Designing a minibinder against a cyanobacterial YkuD domain

The target was a YkuD domain-containing protein from unclassified Cyanobacteriota, and the sequence used may be just one domain of it. The binding site lay mostly on strands, with adjoining loops and a little helix.

Target sequence: MGMSYMLTFFMDLRPSNTLLEGRMILTKNGELIDIYRATSGSVGNQDRDDTDSKGRGAIPATMEVGLKNYWVETKAIPMPNKKGIEGNFYAIKPFTVSVGGVQRGDFGVHADANVPGSAGCIVLPPDGNGWKVFQERMRDISKEGVGRVPLQVVYW

The starting binder had 64 residues in two helices: MSEEEFLETLEKFLKASKKLQKLIQKQEEKGDEPDEEINKKAVKTYKRLKKLGKKLQKYFEEHD

In silico complex, binder last:
């Protein structure tokens, strides 16, 4: 599989009573395309120890899942009536990963809709143009015949 | 940091991210057979990504 497109999500995981925010970078052949504001996990659940907390914490880091790829699917799944998503959803594969003996899964990329943050999905804030641009990029990548983009997740 | 230092840090971050992706791909080609050399390189690369990412995040926070 080629390394044409790649996504890298990175964030400082720490105890906080506010929503922490990181960045996700899209590259093509190693060259910068976009930098998006992004977060994963919900307020109070974005500590490094929360990535093994089912339904609460940030998506586990790449190194926590056994040196395996995450993949972001580039074709949207429209979920206009799904509470917490209310729009396009870009599935993250594999569906299920194991972290510290806990199974977590059903991750995706979508807009940060009703409640700040997520139960593990990578979400982009609704303000600004980041979510609009991300969707345009995924649509264009999908039209090139590229169905999945590798995703790296980095925390400190 | 300056914008120039930010761009240099970003370039290094992107190179490290690409390197980690290549290591993951090499390990996947071996199936479930662990490779100690690949793992050592991946751990080292991931530590570099953490350091560079921390600098980038600080820049973003200073310029938001």
């Amino acid at each position: 599989m080629g390394m044409s497109y790649m996504l890298t999500f990175f964030m400082d995981l720490r105890p906080s009573n506010t929503l922490l925010e990181g960045r996700m970078i899209l590259t093509k052949n190693g060259e910068l395309i976009d930098i998006y504001r992004a977060t994963s996990g919900s307020v109070g659940n974005q500590d490094r120890d929360d990535t093994d907390s089912k339904g609460r914490g940030a998506i586990p880091a790449t190194m926590e899942v056994g040196l395996k790829n995450y993949w972001v699917e580039t074709k949207a799944i429209p979920m206009p009536n799904k509470k917490g998503i209310e729009g396009n959803f870009y599935a993250i594969k594999p569906f299920t990963v194991s972290v510290g003996g806990v199974q977590r899964g059903d991750f995706g990329v979508h807009a940060d809709a009703n409640v700040p943050g997520s139960a593990g999905c990578i979400v982009l804030p609704p303000d600004g143009n980041g979510w609009k641009v991300f969707q345009e990029r995924m649509r264009d990548i999908s039209k090139e015949g590229v169905g999945r983009v590798p995703l790296q997740v980095v925390y400190w | 940091m300056s914008e120039e230092e930010f761009l240099e840090t970003l370039e290094k971050f992107l190179k490290a991210s690409k390197k980690l992706q290549k290591l993951i791909q090499k390990q996947e080609e071996k199936g479930d057979e662990p490779d100690e050399e690949i793992n050592k390189k991946a751990v080292k690369t991931y530590k570099r990504l953490k350091k560079l990412g921390k600098k980038l995040q600080k820049y973003f926070e200073e310029h938001d």

Nothing was measured in the laboratory; all structures and effects on binding were computational predictions. Each mutant was made from the best design so far, called the template, and compared with it. Mutations always refer to the binder.

The first mutant was L14→N + F60→H. L14 had rested against target I25, T27 and L32, and F60 against target F10, R23 and I35. Introducing the pair was predicted to lower binding sharply. N14 only grazed its neighbors, while H60 hydrogen-bonded to target R23 but lost target F10. Polar side chains probably suited these greasy patches poorly, though the blame could not be divided.

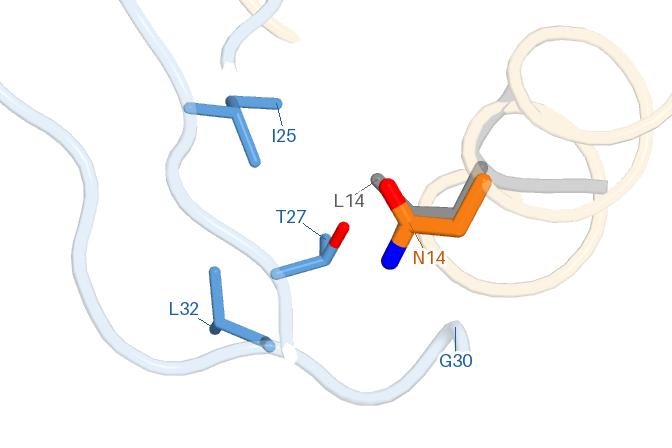
L14→N beside target I25, T27, G30 and L32, with the old side chain gray, the new one orange and target residues blue. Dashes in these pictures mark polar contacts in a single prediction; only those that persist from model to model count as bonds in the text.

In I24→M + Y46→A, I24 had touched target L67, K68 and N69, while Y46 had lain against target M63 and V154 and hydrogen-bonded to the backbone of target Y155. With these mutations, modelled binding weakened. M24 touched target L67 and Q152, and A46 kept only target M63. Losing the tyrosine's ring and hydrogen bond was a plausible cause, but binder Q21 also lost its hydrogen bonds.

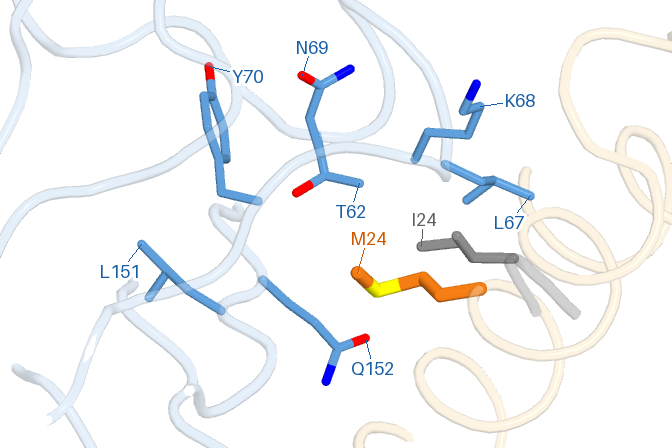
I24→M near target L67, K68, N69 and Q152.

N39→K + L49→I changed an asparagine that skimmed target L67 and a leucine that met target V154. The bottom line was poorer predicted binding. Both new residues kept the same partners, so their own contacts did not explain the result, although binder S17 and Q21 lost hydrogen bonds to target T8 and Q152, respectively.

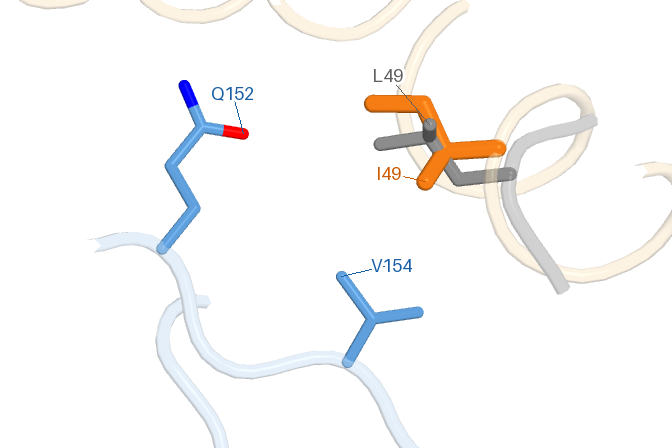
L49→I with target Q152 and V154.

F13→M + F60→L replaced two rings, F13 lying over target T8, F10 and I25, and F60 over target F10, R23 and I35. This binder was a weaker predicted hit than the template. M13 reached only target F10, L60 lost that residue, and binder L14 slipped off target I25 and L32. The smaller side chains probably covered this surface less completely.

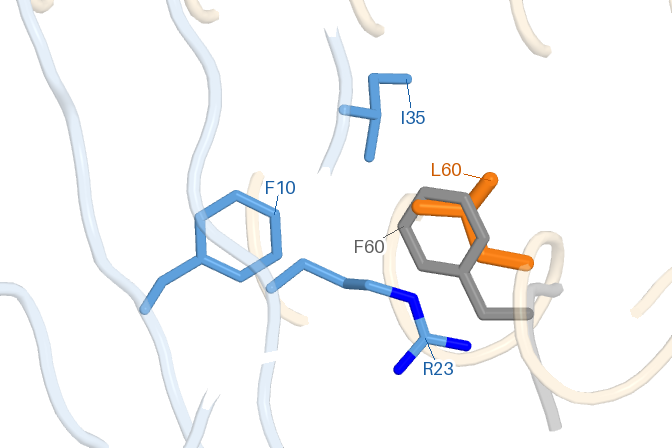
F60→L with target F10, R23 and I35.

In Q21→R + D64→E, Q21 had touched target M6 and P150 and hydrogen-bonded to target N69 and Q152, while D64 had formed a salt bridge with target R23. This variant's computed binding was far weaker than the template's. R21 kept the packing and made a backbone hydrogen bond to target Q152, but lost the bond to target N69. E64 kept the bridge but came near the like-charged target E21. Disrupted hydrogen bonding, repulsion or both may have been responsible.

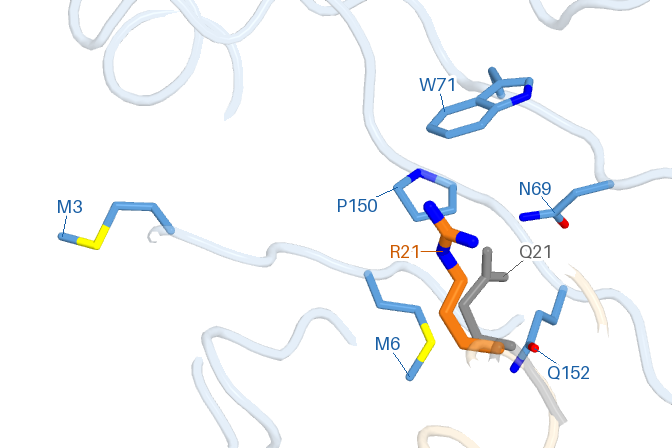
Q21→R among target M6, N69, P150 and Q152.

K26→E + H63→N altered two residues with no lasting hold on the target. Introducing them left predicted binding intact, and the template was kept. The new residues also stayed clear of the target, which probably explained why even a charge reversal was tolerated.

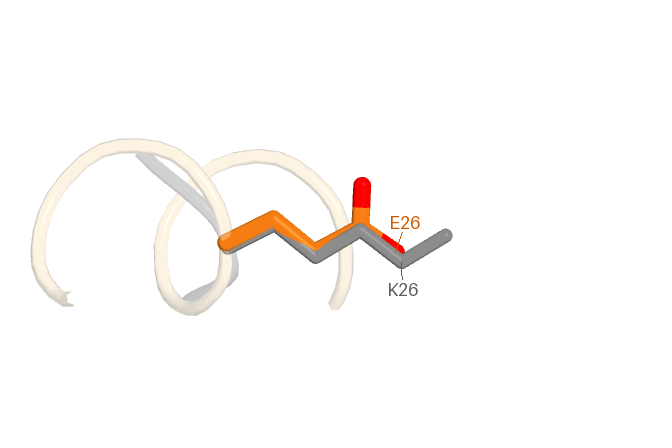
K26→E, with no target residue close enough to draw.

I24→S + Y46→R returned to the isoleucine at the target's L67–N69 loop and the tyrosine at target M63, V154 and Y155. With this pair, modelled binding weakened greatly. S24 lost the loop, R46 held only target M63, and binder Q21 again lost its hydrogen bonds. A new salt bridge from binder E61 to target R14 did not compensate. Like alanine, arginine apparently could not stand in for the tyrosine, though position 24 had changed both times.

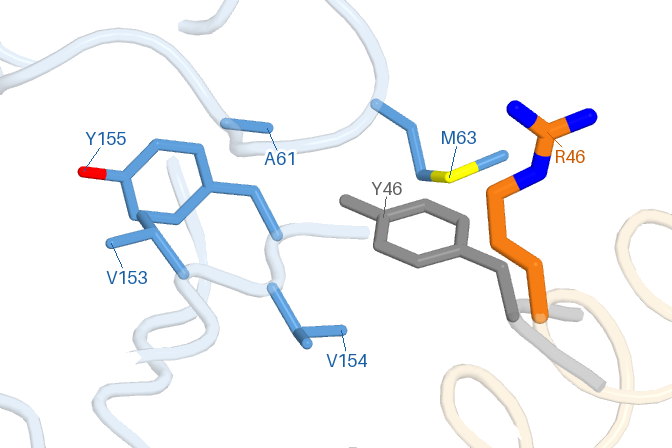
Y46→R near target M63, V154 and Y155.

F60→Y added a hydroxyl to the ring touching target F10, R23 and I35. The verdict was poorer predicted binding. Y60 kept all the same partners, so the contacts offered no explanation. The hydroxyl may have been partly buried without a hydrogen-bonding partner.

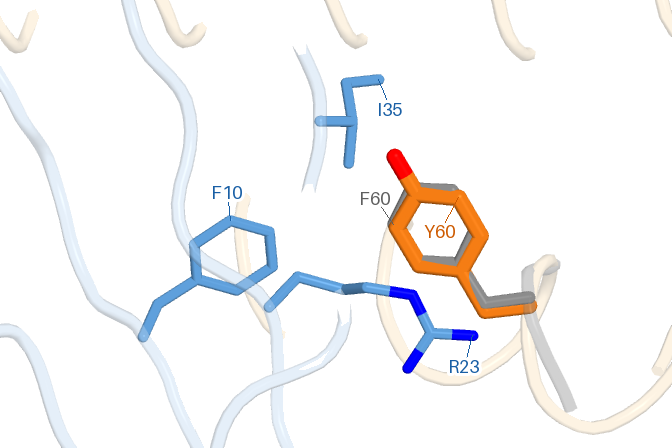
F60→Y with target F10, R23 and I35.

Q57→I replaced a glutamine that touched target W156 and hydrogen-bonded to the backbone of target E21. This binder was a stronger predicted hit and became the template. I57 gave up the hydrogen bond but nestled against target F10, G22, R23 and W156, while binder F60 lost contact with target F10. Burying a nonpolar side chain between the target's aromatic rings was probably worth more than the polar bond.

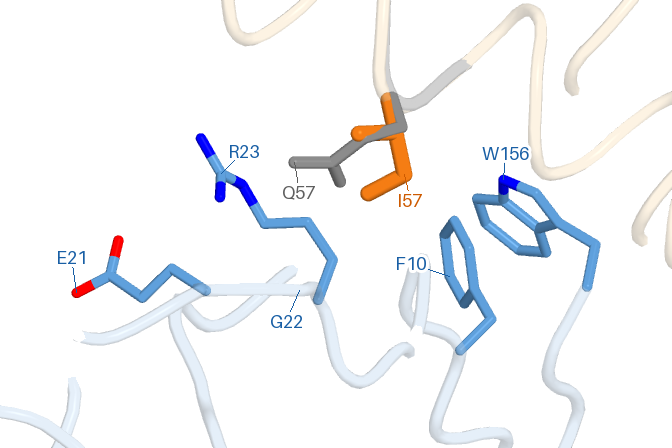
Q57→I among target F10, E21, G22, R23 and W156.

Q25→E, made on the template now carrying I57, changed a residue that only brushed target N69. This variant's computed binding was on par with the template's, and it was not retained. E25 made no persistent contact, and binder E28 lost part of its hold on target N69, suggesting that this edge contributed little.

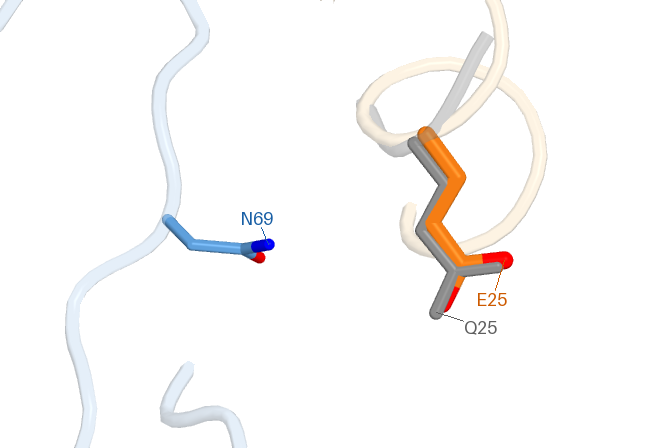
Q25→E near target N69.

S17→Q lengthened a serine that hydrogen-bonded to target T8 and Q152. Introducing it lowered predicted binding. Q17 touched target M6 and hydrogen-bonded to target T8 and T27, keeping a backbone bond to target Q152, but binder L14 lost target I25 and L32. The longer side chain may have crowded the interface and displaced useful hydrophobic packing.

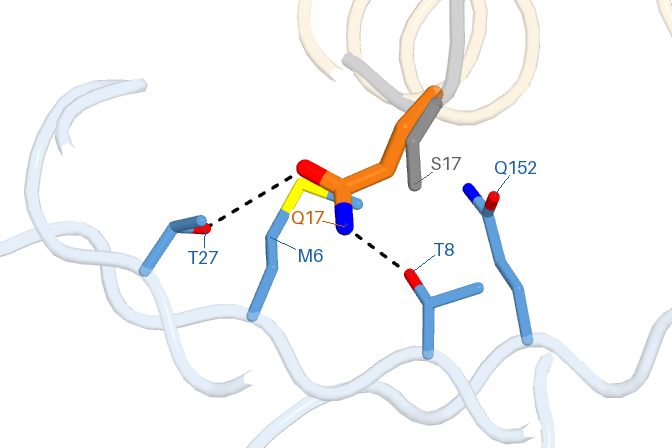
S17→Q with target M6, T8, T27 and Q152.

In S2→T + N39→Y, S2 had no regular target partner and N39 lay at the fringe of target L67. With these mutations, modelled binding stayed about the same, so the template stood. T2 remained free, Y39 reached target M63, and binder S17 lost a hydrogen bond to target Q152. The added contact was perhaps too peripheral to matter.

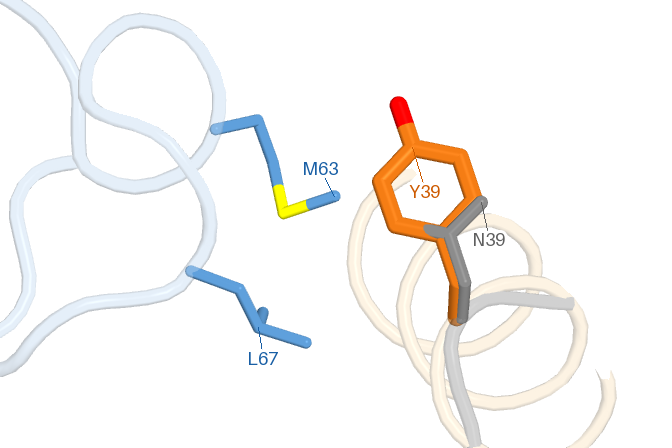
N39→Y with target M63 and L67.

L56→I + F60→L changed residues touching target F10 and target R23 and I35, respectively. The bottom line was unaffected predicted binding, and neither was adopted. I56 kept target F10, while L60 kept only target R23. The earlier loss with L60 may therefore have come from F13→M, or binder I57 may since have made the ring at position 60 less necessary.

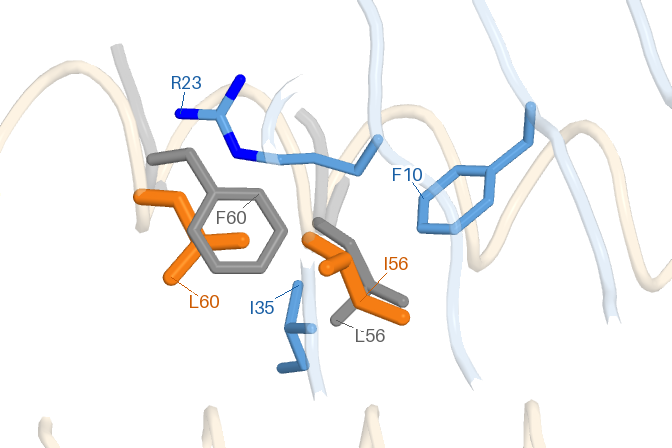
L56→I + F60→L with target F10, R23 and I35.

In L20→M + E28→D, L20 had leaned on target Q152 and E28 had hydrogen-bonded to target N69. This binder was a comparable predicted hit, and the template remained. M20 kept the leucine's contact, whereas the shorter D28 no longer reached the target. The bonds from position 28 thus appeared dispensable, perhaps because water could replace them.

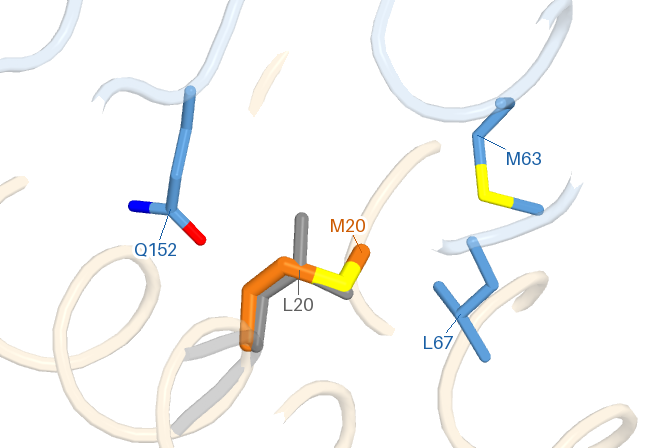
L20→M with target M63, L67 and Q152.

N39→S + K54→E altered the slight contact with target L67 and a lysine lying along target W156. This variant's computed binding matched the template's, and it was set aside. Both contacts persisted, suggesting that the tryptophan needed the side chain's carbon stretch more than its charge.

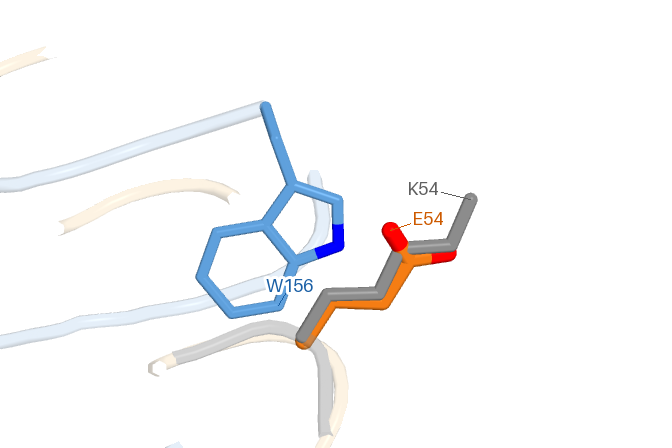
K54→E beside target W156.

L20→W + F60→D replaced the leucine at target Q152 and the phenylalanine at target R23 and I35. Introducing them lowered predicted binding. W20 spread across target T62, M63, L67, Q152 and V154, and D60 formed a salt bridge with target R23 but lost target I35. Binder S17 lost hydrogen bonds, and binder L14 left target T27. Crowding by the tryptophan or a charge on a partly greasy patch may have outweighed the added contacts.

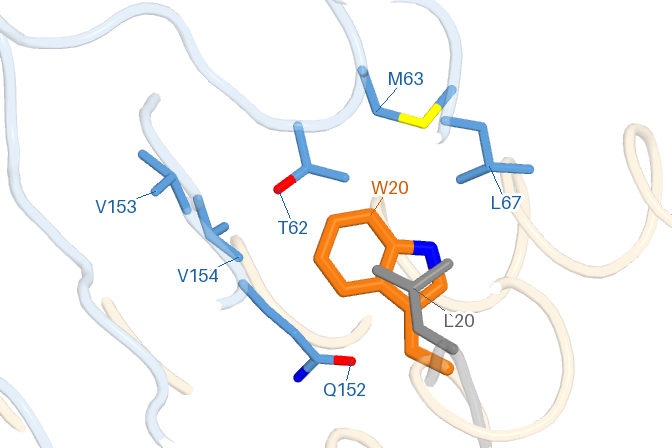
L20→W among target T62, M63, L67, Q152 and V154.

In I24→L + K50→Q, I24 had touched target L67, K68 and N69, and K50 had lain against target Y155 and W156. With this pair, modelled binding improved, and the mutant became the template. L24 kept target L67 and N69, while Q50 touched target V154 and W156 and hydrogen-bonded to the backbone of target Y155. Binder S17 traded hydrogen bonds for contact with target M6, and binder V43 reached target M63. The new bond to the target backbone was a plausible source of the gain, but neither mutation was tested alone.

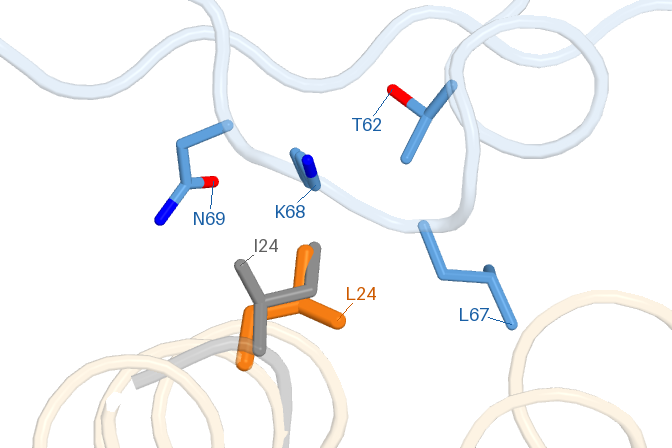
I24→L with target T62, L67, K68 and N69.

The best design carried I24→L + K50→Q + Q57→I. It had a confidently modelled interface and was predicted to bind far better than the starting binder.

Final sequence: MSEEEFLETLEKFLKASKKLQKLLQKQEEKGDEPDEEINKKAVKTYKRLQKLGKKLIKYFEEHD

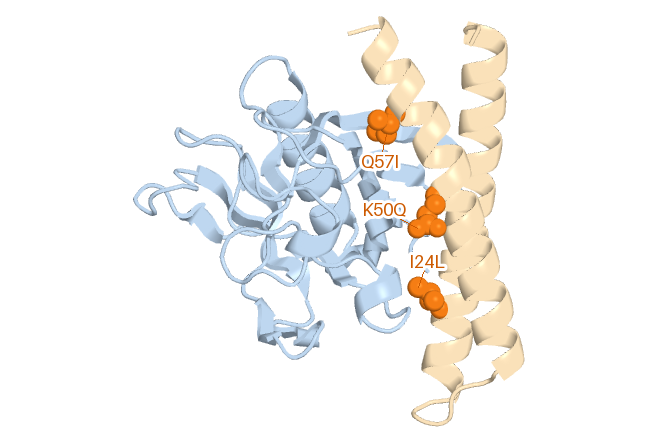
The final complex, with the target pale blue, the binder pale orange and side chains that differ from the start as orange spheres.

For this target, the predictions favored nonpolar cover of the strands: binder F13 and L14 over the patch around target F10, I25 and L32, and isoleucine at binder position 57 between target F10 and W156. They also favored leucine at binder position 24 against the target's L67–N69 loop, and neutral hydrogen bonders, with binder Y46 and Q50 at the backbone of target Y155 and binder Q21 at target N69 and Q152. Only the gain at position 57 was isolated; most other preferences rested on paired mutations.

Binder position 17 did better small, and position 60 did best with phenylalanine or, alongside I56 and I57, leucine. Binder positions 2, 25, 26, 28, 54 and 63 tolerated the substitutions tried. The predictions argued against polar or charged residues at binder positions 14 and 60, against removing the tyrosine at 46, and against bulky additions that gained contacts while disturbing the packing of binder L14.